# Notebook: a nanobody against a gas vesicle protein

Target, a gas vesicle protein from Gammaproteobacteria (possibly one domain of it): MNENNATLTEVVDIDSKDWFLQDLIEITNSGKMTFDITLTVGGFLVSGTLVGGKEYFDGFGEEFSFGLDGEAAEKVKSAFAKNGLMYTETHAPAVPPNYVHLKNARFFHTVGTPVPENRGVWWRGRVSEVVGFSLGALVADDE

Starting nanobody, numbered sequentially along the chain: QVQLQESGGGLVQPGGSLRLSCAASGTGARLHWMGWYRQAPGKERELVASIGTLGVPRYAESVEGRFTISRDNVKNTLYLQMNSLKPEDTAMYYCRDLYRGSWGQGTQVTVSS

Structures and binding outcomes alike are computed from models, not measured, so every effect below is a prediction.

## 1. L54R, R58K, L98V

The incumbent is the starting nanobody. Its Leu54 rests against the target's Asp23, and its Leu98 against the target's Pro96. Its Arg58 forms a salt bridge with the target's Glu26, hydrogen-bonds to the backbone of Glu89 and touches Pro93 and Ala94.

The L54R, R58K and L98V mutations together are predicted to compromise affinity for the target severely, so the incumbent stays. The model finds no reliable placement for the three new side chains. Arg54 swaps a greasy side chain for a charged one, which may suit this spot poorly, but the set cannot be untangled.

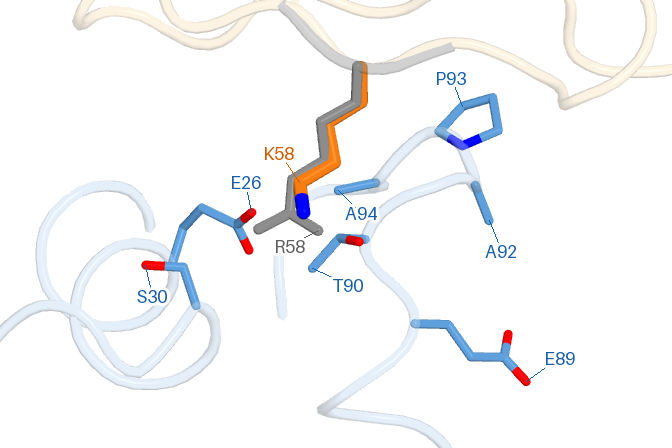
Close-up of R58K laid onto the earlier design's pose, with the old side chain gray, the new one orange and the target's Glu26, Glu89, Pro93 and Ala94 among the residues in blue. Each close-up shows one of several predicted models, with close polar atoms joined by dashes; the text goes by what most predictions agree on, which may be fewer bonds.

## 2. G52F, R58S, Y99F

The binder's Gly52 makes only slight contact with the target's Asp23, while Arg58 holds the contacts described above. Tyr99 hydrogen-bonds to the target's Asp15 and to the backbone of Lys17, and lies against Trp19.

The combination of G52F, R58S and Y99F appears strongly detrimental to predicted binding, and the incumbent stays. None of the new residues settles into a dependable position. Phe99 keeps the ring but lacks the hydroxyl, so Tyr99's hydrogen bonds are probably lost; how much that matters beside the other two changes is unknown.

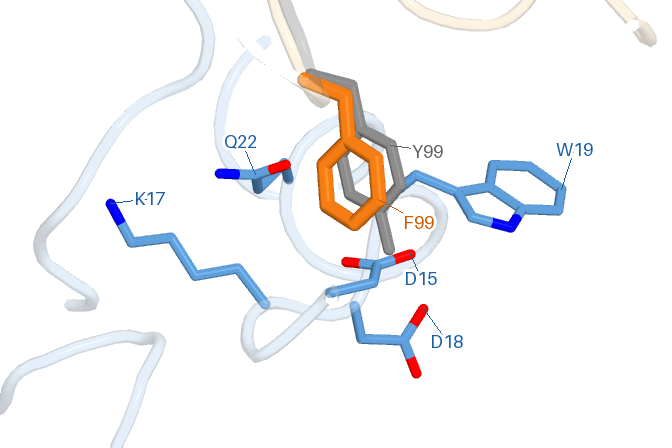
Close-up of Y99F laid onto the earlier design's pose, with the target's Asp15, Lys17 and Trp19 among the residues drawn.

## 3. T53Y, L98Y

The binder's Thr53 touches the target's Trp19 and hydrogen-bonds to Asp23. Leu98 again sits against the target's Pro96.

Following T53Y and L98Y, the modelled complex with the target is about equally stable, and the incumbent is kept. Tyr53 still meets the target's Trp19, though its link to Asp23 now comes from its backbone. Tyr98 reaches Val95 as well as Pro96, and the binder's Leu54 gains a backbone hydrogen bond to Asp23. Both tyrosines probably fit because their rings can rest against the target's nonpolar surfaces.

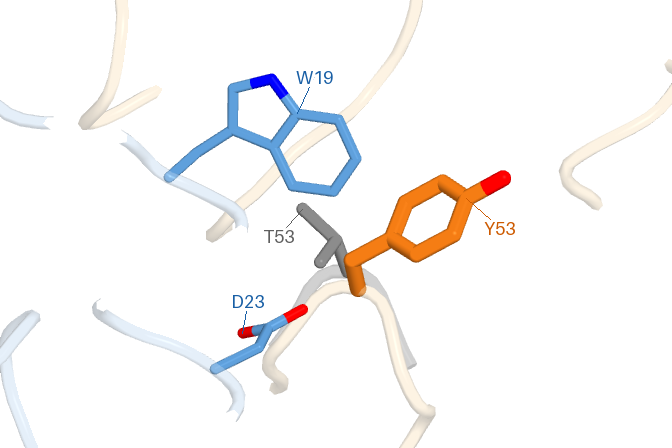
Close-up of T53Y, with the target's Trp19 and Asp23 drawn.

## 4. T53Y, R58V, Y99R

T53Y returns, now beside changes to two of the binder's polar contacts: Arg58, with its salt bridge to the target's Glu26, and Tyr99, with its links to Asp15, Lys17 and Trp19.

The likely effect of T53Y, R58V and Y99R together is that predicted binding gets weaker, and the incumbent stays. No trustworthy contacts emerge for the new residues. Since T53Y is tolerated in the previous design, suspicion leans toward the other two: Val58 cannot form a salt bridge, and Arg99 has no aromatic ring to set against Trp19.

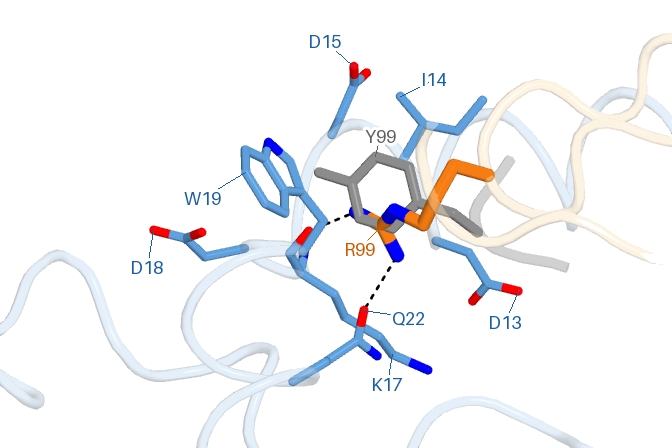
Close-up of Y99R, with the target's Asp15, Lys17, Trp19 and Gln22 among the residues drawn.

## 5. Y59R, R100T

The binder's Tyr59 pairs with the target's Ala92, backbone to backbone. Arg100 has no lasting contact with the target.

The Y59R and R100T mutations are predicted to compromise affinity for the target, and the incumbent stays. Where the new side chains go is unclear. Tyr59's listed hydrogen bond does not involve its side chain, so the contacts alone do not explain the loss.

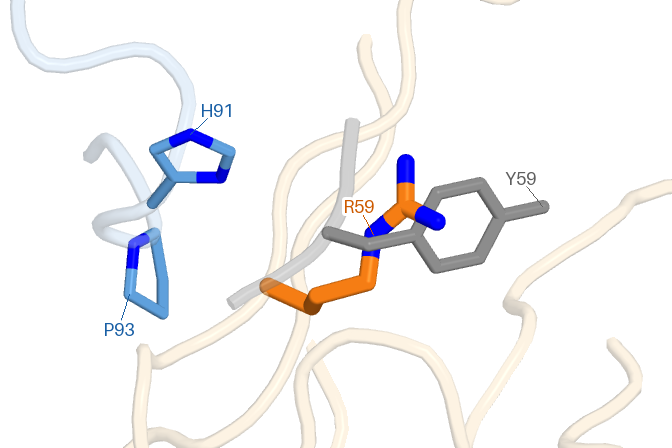
Close-up of Y59R, with the target's His91 and Pro93 drawn.

## 6. H32G, L54F, L98V

The binder's His32 lies against the target's Trp19, Leu54 against Asp23 and Leu98 against Pro96.

The combination of H32G, L54F and L98V appears highly beneficial to predicted binding, and this design becomes the incumbent. The pose shifts. Phe54 touches both Asp23 and Ile27 of the target, Val98 keeps Pro96, and Gly32 has no steady contact. The binder's Thr53 and Tyr99 now also touch Asp23, while Arg58 loses its salt bridge with Glu26. Phe54's larger nonpolar surface probably suits Ile27, but the gain belongs to the set.

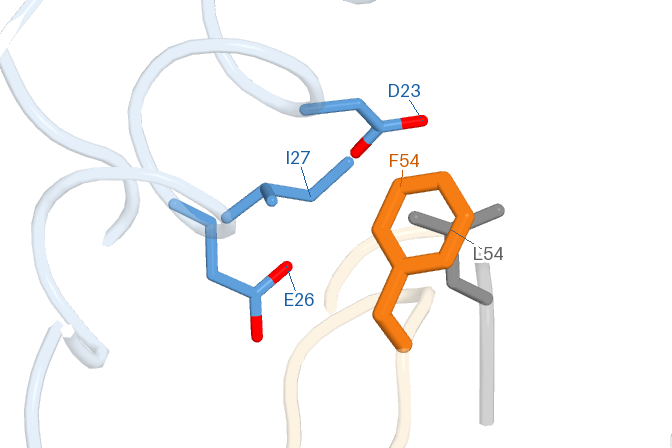
Close-up of L54F, with the target's Asp23, Glu26 and Ile27 drawn.

## 7. T53K, Y99H, G101A

In the new incumbent, the binder's Thr53 touches and hydrogen-bonds to the target's Asp23. Tyr99 contacts Trp19, Gln22, Asp23 and Pro96, with hydrogen bonds to both the side chain and the backbone of Asp23. Gly101 only grazes Thr9.

Following T53K, Y99H and G101A, the modelled complex with the target is far less stable, and the incumbent stays. The new contacts cannot be read with confidence. His99 is smaller than tyrosine and may not cover the same surface, though Lys53 or Ala101 could share the blame.

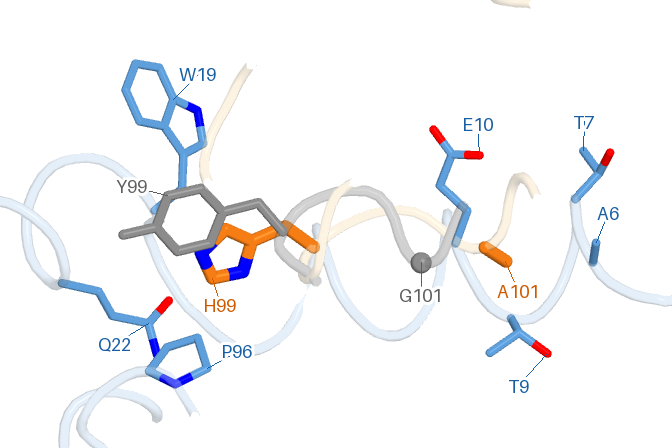
Close-up of Y99H and G101A, with the target's Thr9, Trp19, Gln22 and Pro96 among the residues drawn.

## 8. W33Y, Y59W, G101Y

The binder's Trp33 spans the target's Glu26, Ala94, Val95, Pro96 and Pro97, and hydrogen-bonds to the backbone of Ala94. Tyr59 keeps its backbone pairing with Ala92, and Gly101 its faint touch on Thr9.

The likely effect of W33Y, Y59W and G101Y together is that predicted binding gets much weaker; the incumbent stays. The model does not place the replacements reliably. Tyr33 is smaller than tryptophan and probably covers less of this largely nonpolar patch, but its share of the loss is not isolated.

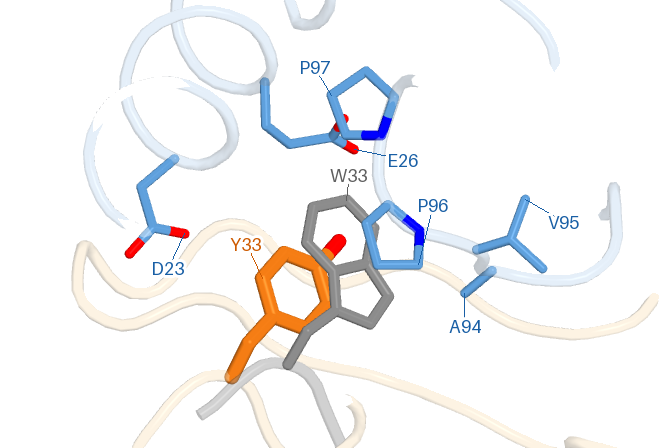
Close-up of W33Y, with the target's Glu26, Ala94, Val95, Pro96 and Pro97 among the residues drawn.

## 9. G55P, R96I, Y99I

The binder's Gly55 and Arg96 have no steady contact with the target. Tyr99 has its broad set around the target's Trp19 and Asp23.

The G55P, R96I and Y99I mutations are together predicted to compromise affinity for the target severely, and the incumbent stays. No firm contacts can be assigned to the new residues. Ile99 has neither a ring nor a hydroxyl, so it cannot replace what Tyr99 does, which may account for part of the loss.

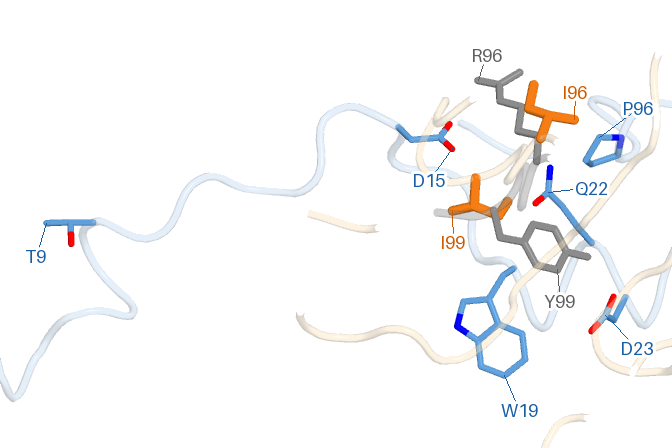
Close-up of Y99I and R96I, with the target's Asp15, Trp19, Gln22, Asp23 and Pro96 among the residues drawn.

## 10. S50V, T53K, R96T

The binder's Ser50 sits against the target's Pro93 and hydrogen-bonds to the backbone of Ala94. Thr53 engages Asp23, and Arg96 touches nothing steadily.

The combination of S50V, T53K and R96T appears strongly detrimental to predicted binding, and the incumbent stays. The altered residues have no well-defined placement. Val50 has no hydroxyl, so Ser50's hydrogen bond is probably lost. Lys53 might be expected to attract Asp23, yet opposite charge evidently does not rescue this design.

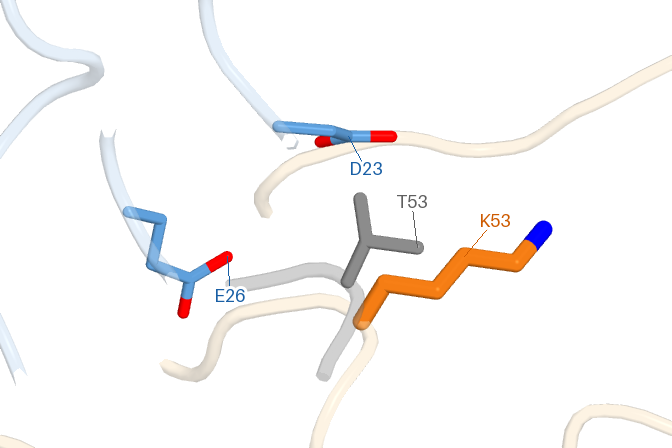
Close-up of T53K laid onto the earlier design's pose, with the target's Asp23 and Glu26 drawn.

## 11. S50D, Y59M

The binder's Ser50 has its contacts with the target's Pro93 and Ala94, and Tyr59 its backbone pairing with Ala92.

Following S50D and Y59M, the modelled complex with the target is far less stable, and the incumbent stays. Neither new side chain is placed convincingly. Asp50 is larger than serine and negatively charged, which may sit badly beside Pro93, but Met59 changes at the same time.

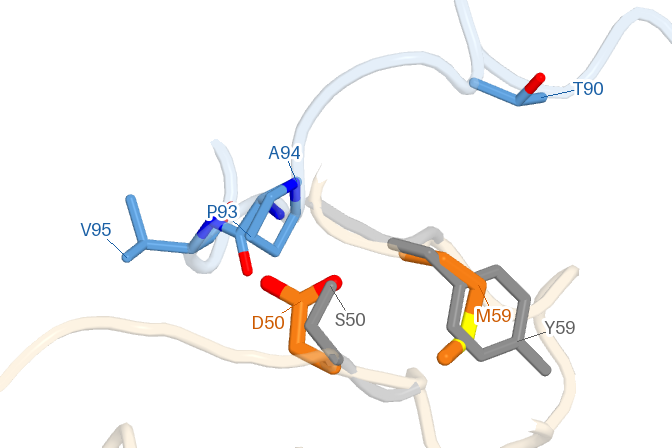
Close-up of Y59M and S50D laid onto the earlier design's pose, with the target's Thr90, Pro93, Ala94 and Val95 drawn.

## 12. R58Y, Y59F, S102E

In the incumbent, the binder's Arg58 touches the target's Glu89, Ala92 and Ala94, and hydrogen-bonds to the backbone of Ala92. Tyr59 makes its backbone pairing with Ala92; Ser102 has no steady contact.

The likely effect of R58Y, Y59F and S102E is that predicted binding gets neither stronger nor weaker, and the incumbent is kept. The pose shifts. Tyr58 lies against Ala92, Pro93 and Ala94 of the target, while Phe59 and Glu102 have no steady contact. The binder's Arg30 gains Trp19, Trp33 trades Ala94 for Pro93, Phe54 gains a backbone hydrogen bond to Glu26, and Leu47 loses Pro93. Tyr58's ring probably offsets some of what arginine gave.

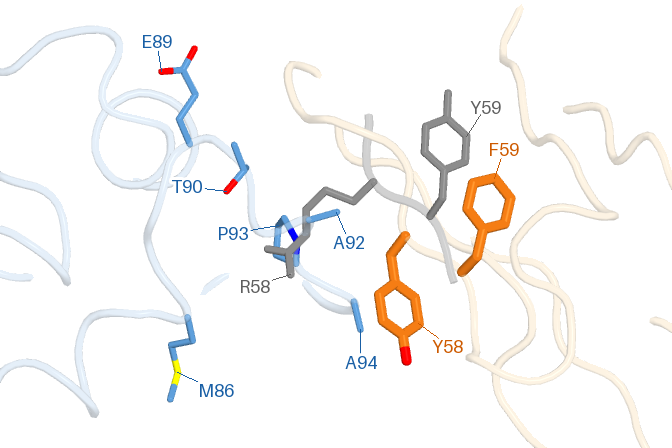
Close-up of R58Y and Y59F, with the target's Glu89, Ala92, Pro93 and Ala94 among the residues drawn.

## 13. Y59N, V98S

The binder's Tyr59 pairs with the target's Ala92 through the backbone, and Val98 rests against Pro96.

The Y59N and V98S mutations are predicted to compromise affinity for the target severely, and the incumbent stays. The model leaves both new contacts unresolved. Ser98 is small and polar, so it probably gives up nonpolar contact with Pro96; Asn59 may contribute too.

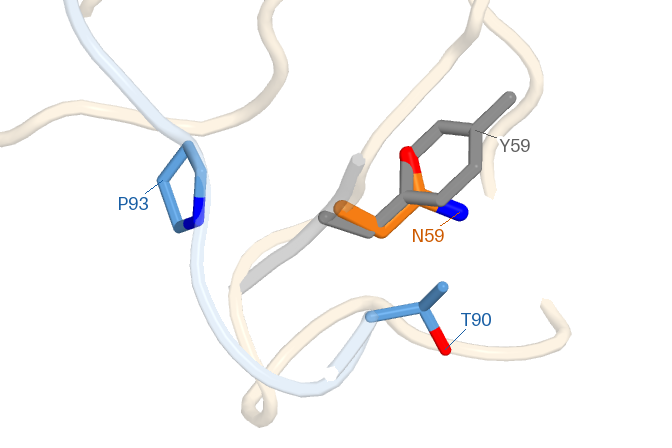
Close-up of Y59N laid onto the earlier design's pose, with the target's Thr90 and Pro93 drawn.

## 14. G52D, F54D

The binder's Gly52 lightly brushes the target's Glu26, and Phe54 covers Asp23 and Ile27.

The pairing of G52D with F54D appears strongly detrimental to predicted binding, and the incumbent stays. Neither aspartate finds a dependable position. Both add negative charge near the target's acidic Asp23 and Glu26, so repulsion is a likely cause.

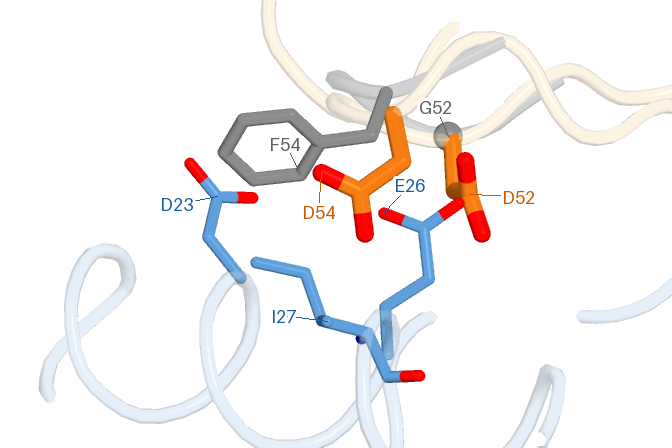
Close-up of F54D and G52D laid onto the earlier design's pose, with the target's Asp23, Glu26 and Ile27 drawn.

## 15. S50R, T53K, R100Y

The binder's Ser50 meets the target's Pro93 and Ala94, Thr53 meets Asp23, and Arg100 has no steady contact.

Following S50R, T53K and R100Y, the modelled complex with the target is far less stable, and the incumbent stays. The new arrangement is too uncertain to describe. Arg50 is much bulkier than serine and may not fit beside Pro93, though the three changes are not separated.

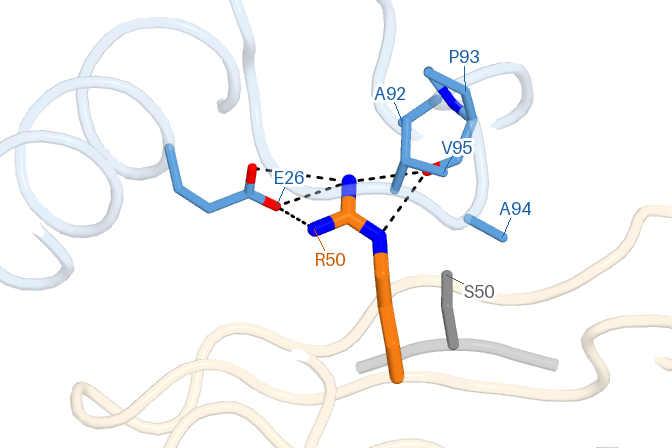
Close-up of S50R, with the target's Glu26, Pro93, Ala94 and Val95 among the residues drawn.

## 16. G52S, P57A

The binder's Gly52 has its light contact with the target's Glu26, and Pro57 has no steady contact.

The likely effect of G52S and P57A together is that predicted binding gets stronger, and this design becomes the incumbent. Ser52 hydrogen-bonds to the target's Asp23, while Ala57 still touches nothing steadily. In a shifted pose, the binder's Trp33 gains Asp23. Thr53 gains Trp19 and a backbone hydrogen bond to Asp23 but packs less closely on Asp23 itself, and Arg58 lets go of Ala92. Serine's small polar side chain probably suits the acidic Asp23, though P57A is not ruled out as a contributor.

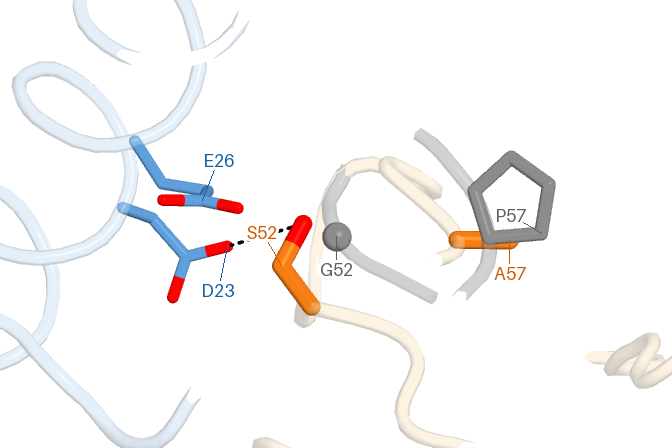
Close-up of G52S and P57A, with the target's Asp23 and Glu26 drawn.

## The final design

The last incumbent is the overall best, predicted to bind far better than the starting nanobody. It carries H32G, G52S, L54F, P57A and L98V, and its interface is modelled with moderate confidence.

Final nanobody: QVQLQESGGGLVQPGGSLRLSCAASGTGARLGWMGWYRQAPGKERELVASISTFGVARYAESVEGRFTISRDNVKNTLYLQMNSLKPEDTAMYYCRDVYRGSWGQGTQVTVSS

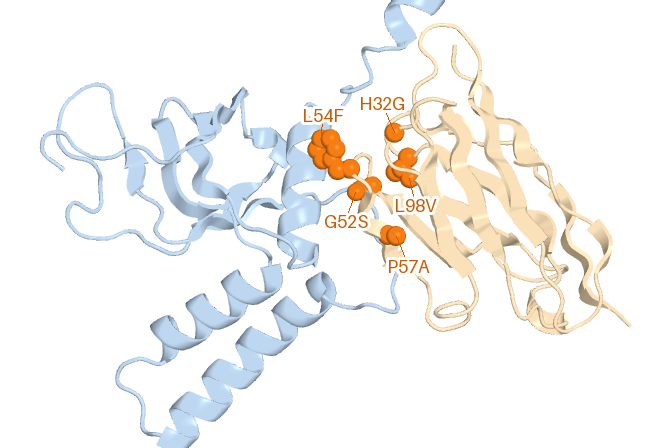
The whole final complex, with the target pale blue, the binder pale orange and the side chains that differ from the start shown as orange spheres.

## What this target wants from a binder

The predictions favor a binder that sets nonpolar surface against the target's Trp19, Ile27 and Pro93 to Pro97, and small polar groups against Asp23. Most changes are tested in company, so these lessons hold for positions more firmly than for single mutations.

Position 99 wants tyrosine: Phe, Arg, His and Ile all appear only in weaker designs. Position 33 favors tryptophan, with its broad reach over the proline-rich stretch, though only tyrosine is tried instead. Position 98 wants a nonpolar or aromatic side chain against Pro96; Val and Tyr are each compatible with good predicted binding, while Ser appears in a failing pair.

Position 54 favors phenylalanine over Arg or Asp. Position 52 favors serine; Phe and Asp both sit in much weaker designs. Position 50 is best left as serine, since Val, Asp and Arg all accompany large losses. At position 53, threonine is the safe choice and tyrosine can be tolerated, but lysine appears only in failing sets, despite the acidic neighbor.

Arginine at position 58 can pair with Glu26, yet tyrosine holds its own in one combination, so the charge is not strictly required. Position 59 tolerates phenylalanine in that same combination, while Arg, Trp, Met and Asn all accompany losses that the contacts do not explain.

What to avoid, on these predictions, is added negative charge near Asp23 and Glu26, bulk or charge at position 50, and any replacement of Tyr99.